# Fitting an antibody to the resolvase RecU

Let's begin with a glutamine. It sits at the end of a helix in our target, the bacterial Holliday junction resolvase RecU, and two loops of an antibody Fv converge on it. Every structure and every effect on binding here comes from a prediction model, so take them as plausible estimates, with no measurement behind them.

Here is the target: MTVWKSHGLRGDALESLLLKTHDYYRSKQLARIDKIHVPVKVVELDERGMITKAYFEKKSTIDFQGVIQGVGVAFEAKETHQKNLPLYNIHEHQVEFMRDIDAQGGLTFIIVHFKFNDTYFLIPYEVVRDYYYGKTRKSIPYSAMNAQYKIELTAMGVLNYLPALNNYVREKMKEQKK

And here is our starting Fv: VH: QVQLQESGPGLVKPSETLSLTCTVSGFILKYSFLHWVRQAPGKGLEWLGVIFFGELTIYNTPFTSRLTISVDTSKNQFSLKLSSVTAADTAVYYCARNYYFGLAHWGQGTLVTVSS VL: EIVLTQSPDFQSVTPKEKVTITCRASQSIDSYLHWYQQKPDQSPKLLIKHASFLQSGIPSRFSGSGSGTDFTLTINSLEAEDAATYYCQQNFLSPFTFGQGTKLEIK

Modelled complex:
């Protein structure tokens, strides 16, 4: 039985920014992106109906899934205090799900927040795949980030990743000639 | 080989529910982005809606109260139900699959006539 | 909702000529515009994706251009088999609307 982690259920800063961003995108008809929740089995309730014991039934593979600008997307949100994204925080089931989405013509990626310098990037599936299966490093270093995939936080508090995603779309189109 | 094929009754009475099924092969239905498009006789193409990841839907605005799109992965099928039909719903109905960018794969279409 | 307006509605053309069809969006859609060909009694067929990328298996005489609001489908050296109705479609914002169509006939 997997014990509930209260840290994961309070929401982190990156997740909160993305939820606000997706509400904004939905209000502008730019995207429909849903947060995919891990199934939780409730074991106990108190007399007021409050959950007093629960566990995660099975691991969820991808945090966010949906359609943005007519393209199917599935992506993970990760934060790190280090100058790298440790691969031990990326699970094989997540990478396998990303592979399956890519095979169906969807776009899949990681949005990472590097807390040491407060920057945000989109990491394409191909980069995640190559580091994860390449086994030459234990992390994806900050130096591997591509400037064209840098994400800016707007004054309105929107983590506007659409420009980075548009660049990824263009790279995928170049790869799919004839 | 990717294939999509529509099936269902060709004649539906007004006020009833139009039901169509698209049977698919050559791709994983659960992770796919699957659309319904229709074309009234002599008219242009009209996008109806999409289902993605087998459960999440977006419908064209005039159809939000009448249209349901669903997936049955065990049968390799996805379906359209359009309630309260009128003669204006007479059309050829197409199922289609988005692959990265654009509707790359289409069924052959099936004519549905709404008539008394 | 985004309205796509095609021009012309109808065009009668001579084989071997260059044909240009336009699609104008009611607001910017970046490059999220696709072109389809539909021959009589057939399903639509994807020609051009994302404004300018030729779909696999489509002859090189077809090309697309534009971004923002103004888009063009070009057929260089028309062939008899190109007689069809052509549609643009945007997938920038839901609902993912089609243009009204442009019918090409051979003289």
């Amino acid at each position: 039985m997997t014990v509930w982690k209260s840290h994961g259920l309070r929401g982190d800063a990156l997740e909160s920014l993305l939820l606000k961003t997706h509400d904004y995108y939905r209000s502008k008809q730019l995207a429909r992106i849903d947060k995919i929740h891990v199934p939780v089995k409730v074991v106990e309730l108190d007399e007021r109906g409050m959950i007093t014991k629960a566990y995660f039934e099975k691991k969820s593979t991808i945090d966010f899934q949906g359609v943005i600008q007519g393209v199917g997307v599935a992506f993970e949100a990760k934060e790190t205090h280090q100058k790298n994204l440790p691969l031990y925080n990326i699970h094989e089931h997540q990478v396998e799900f990303m592979r399956d989405i890519d095979a169906q013509g969807g776009l899949t990626f990681i949005i990472v927040h590097f807390k040491f310098n407060d920057t945000y990037f989109l990491i394409p599936y191909e980069v995640v795949r190559d580091y994860y299966y390449g086994k030459t490093r234990k992390s994806i270093p900050y130096s591997a980030m591509n400037a064209q995939y840098k994400i800016e936080l707007t004054a309105m508090g929107v983590l506007n990743y659409l420009p980075a995603l548009n660049n990824y779309v263009r790279e995928k189109m170049k790869e799919q000639k004839k | 080989q990717v294939q999509l094929q529509e099936s269902g009754p060709g004649l539906v009475k007004p006020s009833e529910t139009l039901s169509l099924t698209c049977t698919v092969s050559g791709f994983i239905l659960k992770y796919s982005f699957l659309h319904w498009v229709r074309q009234a006789p002599g008219k242009g193409l009209e996008w109806l809606g999409v289902i993605f990841f087998g459960e999440l839907t977006i419908y064209n605005t005039p159809f939000t109260s009448r249209l349901t799109i669903s997936v049955d992965t065990s049968k390799n099928q996805f379906s359209l139900k359009l309630s309260s039909v009128t003669a204006a719903d007479t059309a050829v109905y197409y199922c289609a699959r988005n692959y990265y960018f654009g509707l790359a794969h289409w069924g052959q279409g099936t004519l549905v006539t709404v008539s008394s | 909702e985004i309205v796509l307006t095609q021009s012309p509605d109808f065009q009668s053309v001579t084989p071997k000529e260059k044909v240009t069809i336009t699609c104008r969006a009611s607001q910017s859609i970046d490059s999220y515009l696709h072109w389809y060909q539909q021959k009589p009694d057939q399903s639509p067929k994807l020609l051009i994706k994302h404004a300018s990328f030729l779909q696999s298996g489509i002859p090189s005489r077809f090309s697309g251009s534009g971004s923002g609001t103004d888009f063009t489908l070009t057929i260089n050296s028309l062939e008899a088999e190109d007689a069809a109705t052509y549609y643009c479609q945007q997938n920038f914002l839901s609902p993912f609307t089609f243009g009204q169509g442009t019918k090409l006939e051979i003289k």

Numbering sequentially along each chain, that glutamine is RecU's Gln104, and the loops are CDR-H1 and CDR-H3. Nearby, the target presents a turn at Gln69 and Gly70, flanked by strands carrying Val67 and Val71, and a helix bearing Asn166, Val169 and Met173. Each mutant makes one change to the best design so far.

## Light-chain Asn91→Thr

The predicted effect of light-chain Asn91→Thr on binding is strongly positive. In CDR-L3, the asparagine lies against RecU's Gly70, their backbones hydrogen-bonded. Threonine preserves this and adds a hydrogen bond to the backbone of the target's Gln69. Elsewhere, heavy-chain Tyr100 reaches RecU's Gly106, while heavy-chain Ser32 loses its bond to Gln104. The short, branched threonine probably holds its hydroxyl in a good position for the turn. We carry it forward.

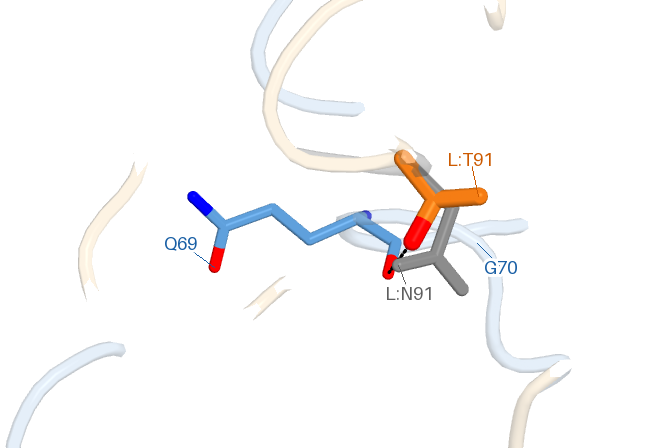
Light-chain Asn91→Thr, with the old side chain in gray, the new one in orange, and RecU's Gln69 and Gly70 in blue. Dashes in these pictures mark polar contacts in a single prediction; the text goes by what most predictions agree on, which may be fewer bonds.

## Heavy-chain Phe52→Met

Relative to the best design so far, heavy-chain Phe52→Met makes the modelled interaction weaker. This CDR-H2 ring touches RecU's Arg32, Gly66 and Val67, whereas methionine retains only Val67. A glycine leaves a strand's backbone exposed, and a broad, flat ring plausibly covers that surface better than a narrow, flexible chain. Phenylalanine stays.

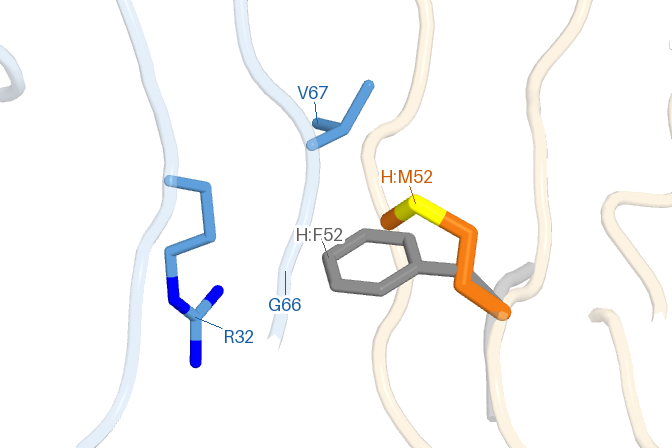
Heavy-chain Phe52→Met beside RecU's Arg32, Gly66 and Val67.

## Heavy-chain Leu56→Arg

Heavy-chain Leu56→Arg does not appreciably alter the predicted association. Leucine, in CDR-H2, rests against the target's Asp34; arginine keeps that contact and adds a salt bridge. Why no benefit? Pairing charges means shedding water and restraining a long side chain, and those costs may cancel the attraction. We keep leucine.

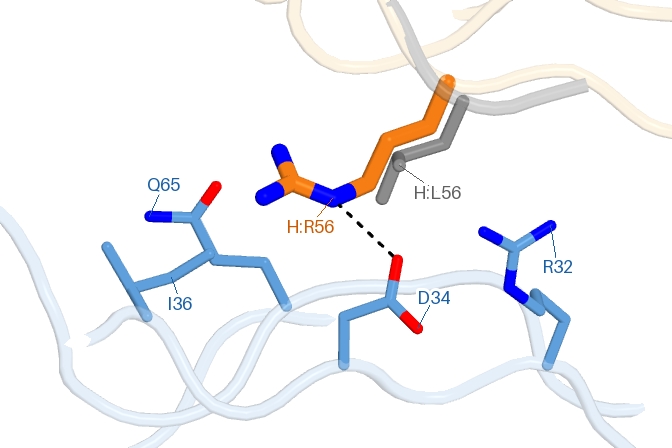
Heavy-chain Leu56→Arg with the target's Arg32, Asp34, Ile36 and Gln65.

## Heavy-chain Phe101→His

The computed effect of heavy-chain Phe101→His on binding is negative. Either ring at this CDR-H3 position meets RecU's Val71, Val169 and Met173, and light-chain Phe53 even gains a contact with the target's Lys174. But consider the chemistry: valine and methionine side chains offer histidine's nitrogens no hydrogen-bond partner. Placing a polar ring in that greasy patch is the likely cost, and we discard the change.

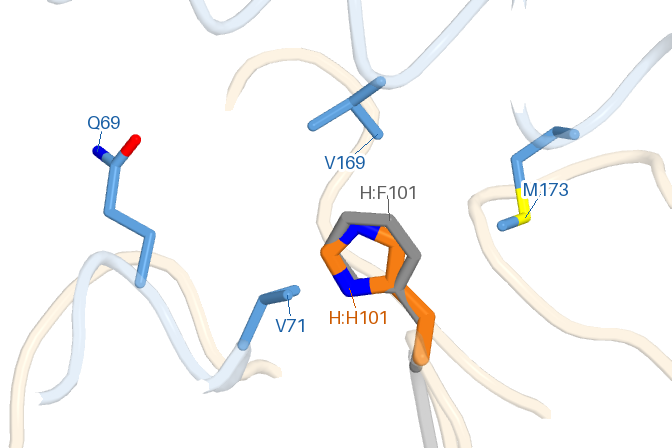
Heavy-chain Phe101→His among RecU's Gln69, Val71, Val169 and Met173.

## Heavy-chain Asn98→His

Heavy-chain Asn98→His is expected to make the interaction weaker. This CDR-H3 asparagine only grazes the target's Gly70, Val71 and Gln104, and histidine brushes Gly70, Gly72 and Gln104 just as lightly. Heavy-chain Ser32 regains its bond to RecU's Gln104, while heavy-chain Tyr100 loses touch with Gly106. Perhaps the bulkier ring nudges the loop, though the contacts give no clear explanation. Asparagine stays.

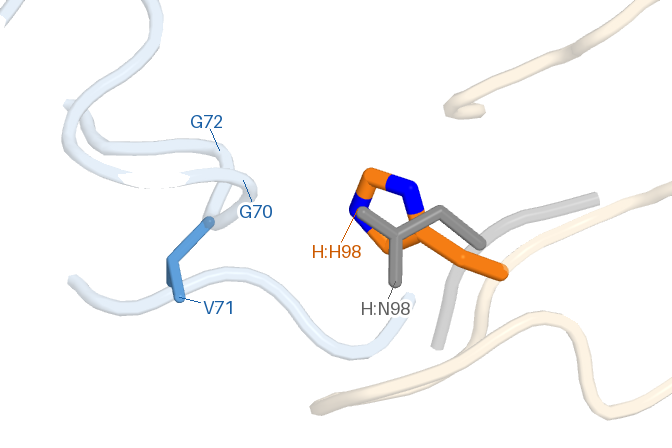
Heavy-chain Asn98→His near the target's Gly70, Val71 and Gly72.

## Light-chain Tyr32→Phe

Compared with the best design so far, light-chain Tyr32→Phe leaves the modelled association about the same. The CDR-L1 tyrosine hydrogen-bonds to RecU's Gln69 and Asn166. Phenylalanine, lacking the hydroxyl, gives up those bonds but touches both residues. Water may satisfy the target's amides about as well as the hydroxyl does. We continue with tyrosine.

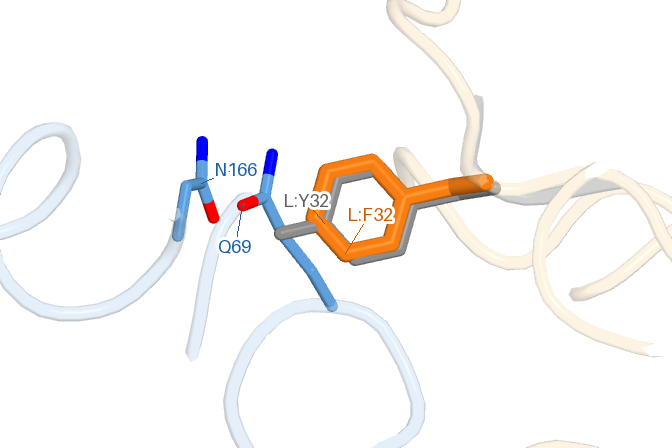
Light-chain Tyr32→Phe beside RecU's Gln69 and Asn166.

## Heavy-chain Phe33→Met

The effect of heavy-chain Phe33→Met on binding is predicted to be positive. From CDR-H1, phenylalanine lies against the target's Gly72 and Gly106. Methionine instead meets Val67, Gly70 and Val71. Its neighbours gain too: heavy-chain Phe52 now reaches RecU's Gly72 and Val73, and heavy-chain Leu56 reaches Arg32. A flexible, nonpolar chain seems to follow the turn more closely and leave room for CDR-H2 to settle. We adopt it alongside light-chain Thr91.

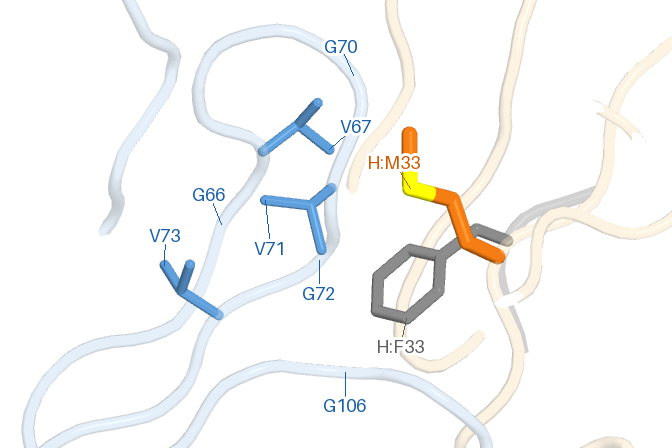
Heavy-chain Phe33→Met amid target residues including Val67, Gly70, Val71, Gly72 and Gly106.

## Light-chain Tyr32→Gln

Light-chain Tyr32→Gln makes the computed interaction neither stronger nor weaker. Glutamine still hydrogen-bonds to RecU's Gln69, but loses the ring's close contact there and the bond to Asn166. Light-chain Phe53 meanwhile picks up the target's Lys177. Together with the phenylalanine mutant, this suggests a tolerant position that can spare the ring or the bond to Asn166. Tyrosine remains.

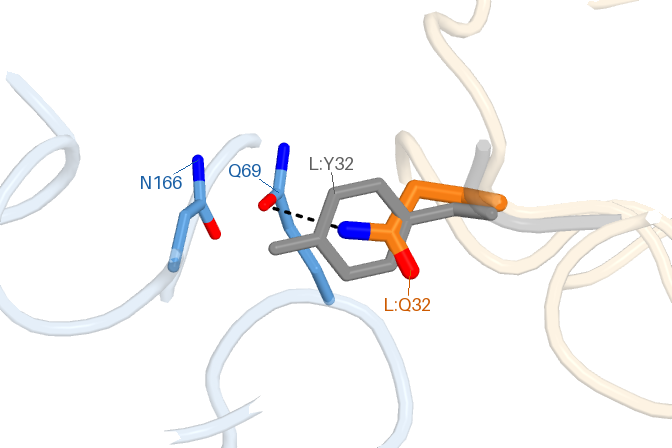
Light-chain Tyr32→Gln with the target's Gln69 and Asn166.

## Heavy-chain Tyr100→Gln

Heavy-chain Tyr100→Gln leaves the predicted association essentially unaltered. This CDR-H3 tyrosine hydrogen-bonds to RecU's Asp102 and Lys172 and spreads across Gly105, Gly106, Leu107, Lys172, Met173 and Gln176. Glutamine abandons most of that, but keeps the contact and backbone hydrogen bond with Gly105 and forms a bond to Gln176. Those may be enough; a residue with many contacts can still be replaceable. We retain tyrosine.

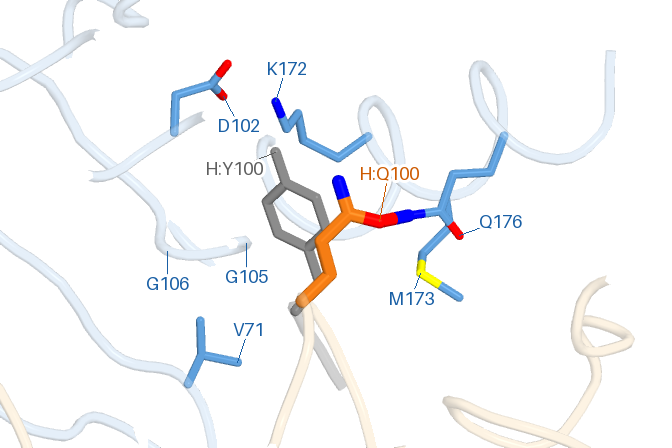
Heavy-chain Tyr100→Gln amid RecU residues including Asp102, Gly105, Lys172 and Gln176.

## Heavy-chain Ile28→Ser

The modelled effect of heavy-chain Ile28→Ser on binding is neutral. In CDR-H1, both residues touch the target's Gln104 and hydrogen-bond to it through their own backbone. Such a bond needs no particular side chain, which probably explains why a small polar residue does as well as a larger oily one. Isoleucine stays.

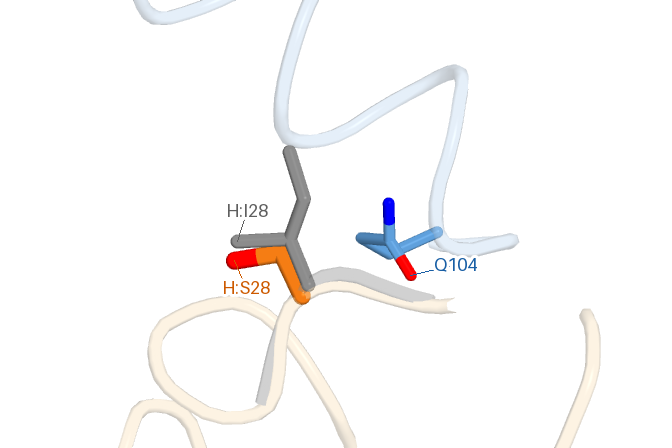
Heavy-chain Ile28→Ser next to RecU's Gln104.

## Heavy-chain Tyr99→Phe

Relative to the best design so far, heavy-chain Tyr99→Phe makes the predicted interaction no stronger and no weaker. Both rings lie against RecU's Gln104 and Gly105, where the helix gives way to a loop. The hydroxyl apparently adds little at this CDR-H3 position. We leave tyrosine in place.

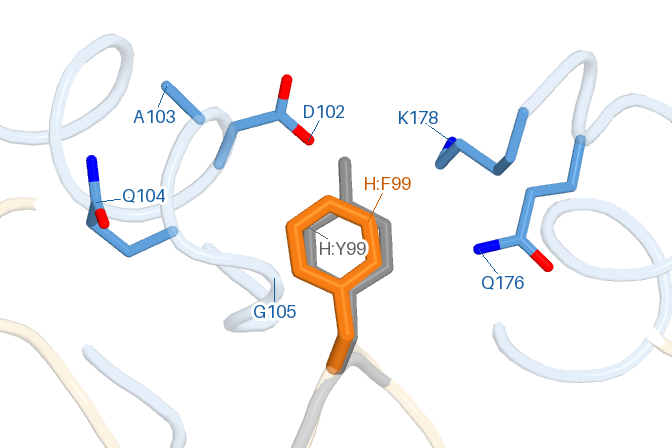
Heavy-chain Tyr99→Phe near target residues including Ala103, Gln104 and Gly105.

## Heavy-chain Phe101→Ile

Heavy-chain Phe101→Ile strengthens the computed association. Like phenylalanine, isoleucine touches RecU's Val71, Val169 and Met173. The new hydrogen bonds are elsewhere, from heavy-chain Arg97 to the target's Gln104 backbone and from light-chain His50 to its Asn166. Recall that histidine fares worse here. The patch seems to prefer a nonpolar partner, and a more compact one may let the surrounding loops draw closer. We carry isoleucine forward.

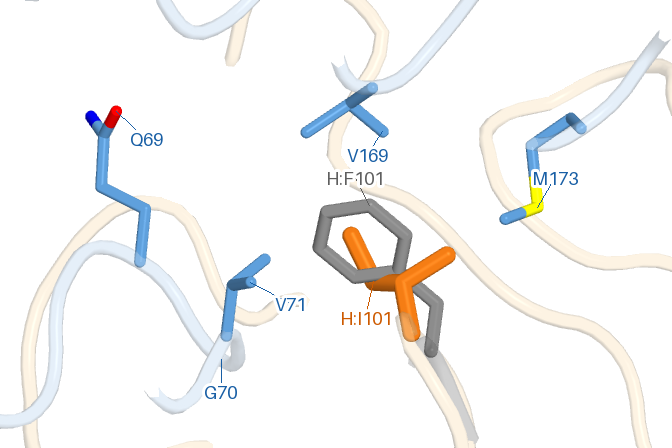
Heavy-chain Phe101→Ile among RecU's Gln69, Gly70, Val71, Val169 and Met173.

## Light-chain Ser94→Leu

The expected effect of light-chain Ser94→Leu on binding is neutral. Either CDR-L3 residue bonds backbone to backbone with RecU's Gln29, so the side chain probably matters little. Other contacts shuffle: the target's Gly72 and Val73 pass from heavy-chain Phe52 to its neighbour Phe53, heavy-chain Met33 leaves Gly70, and heavy-chain Leu56 reaches Ile36. We keep serine.

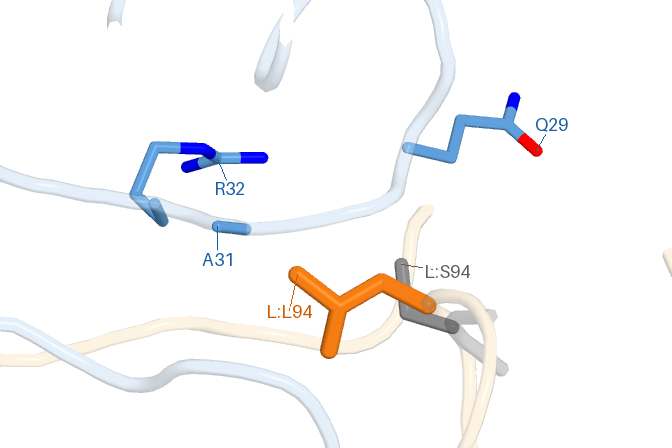
Light-chain Ser94→Leu with the target's Gln29, Ala31 and Arg32.

## Light-chain Ser52→Glu

Light-chain Ser52→Glu does not noticeably alter the modelled association. Neither residue makes lasting contact with RecU from this spot in CDR-L2, so the added negative charge presumably sits in water. Serine stays.

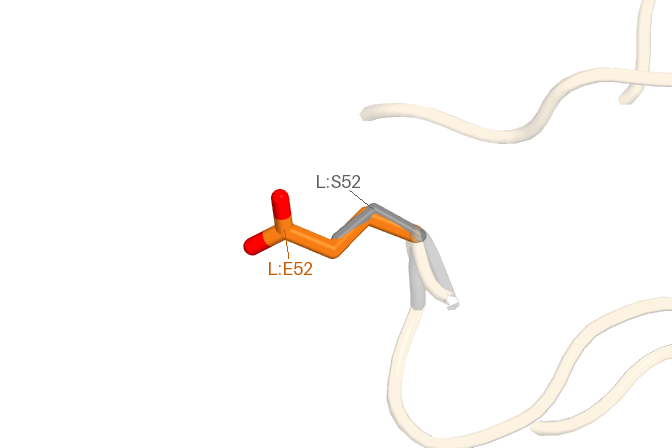
Light-chain Ser52→Glu, with no target residue close enough to be drawn.

## The resulting design

Our best design combines light-chain Asn91→Thr with heavy-chain Phe33→Met and Phe101→Ile. It is predicted to bind far better than the start, and its interface is modelled with confidence.

Here is its sequence: VH: QVQLQESGPGLVKPSETLSLTCTVSGFILKYSMLHWVRQAPGKGLEWLGVIFFGELTIYNTPFTSRLTISVDTSKNQFSLKLSSVTAADTAVYYCARNYYIGLAHWGQGTLVTVSS VL: EIVLTQSPDFQSVTPKEKVTITCRASQSIDSYLHWYQQKPDQSPKLLIKHASFLQSGIPSRFSGSGSGTDFTLTINSLEAEDAATYYCQQTFLSPFTFGQGTKLEIK

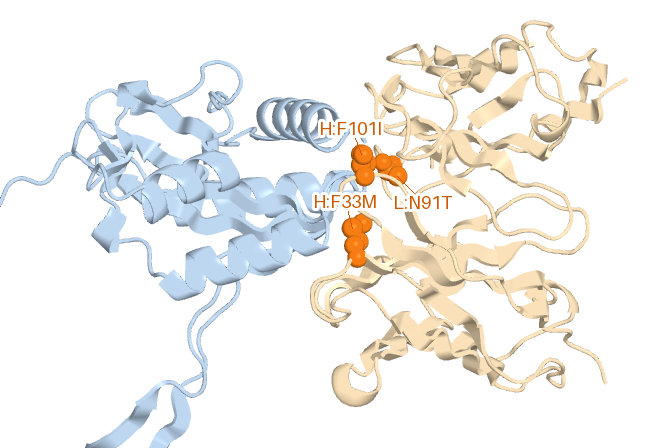
The whole complex, with RecU in pale blue, the Fv in pale orange, and light-chain Thr91 and heavy-chain Met33 and Ile101 as orange spheres.

## What RecU wants from a binder

The predictions favor a close fit around RecU's Gln69–Gly70 turn and the nonpolar surfaces beside it. That means a small hydrogen-bonding threonine at light-chain 91, a flexible methionine at heavy-chain 33, a broad aromatic ring at heavy-chain 52, and a compact hydrophobe at heavy-chain 101. Notice that replacing phenylalanine with methionine helps in one place and hurts in another, so local shape appears to matter as much as greasiness.

Our opening glutamine, Gln104, is held by the heavy-chain backbone at position 28, by Arg97, and by rings at 31 and 99. Light-chain Asp30 adds a salt bridge to the target's Arg170. No mutant tests that aspartate or heavy-chain Tyr31 and Arg97, so their worth remains open. Heavy-chain 28, 56, 99 and 100 and light-chain 32, 52 and 94 tolerate the individual changes we have seen, with no clear gain even from an added salt bridge.

What the predictions advise against, all on the heavy chain, is giving up the ring at 52, putting a bulkier histidine at 98, and pointing a polar side chain from 101 into the patch formed by RecU's Val71, Val169 and Met173.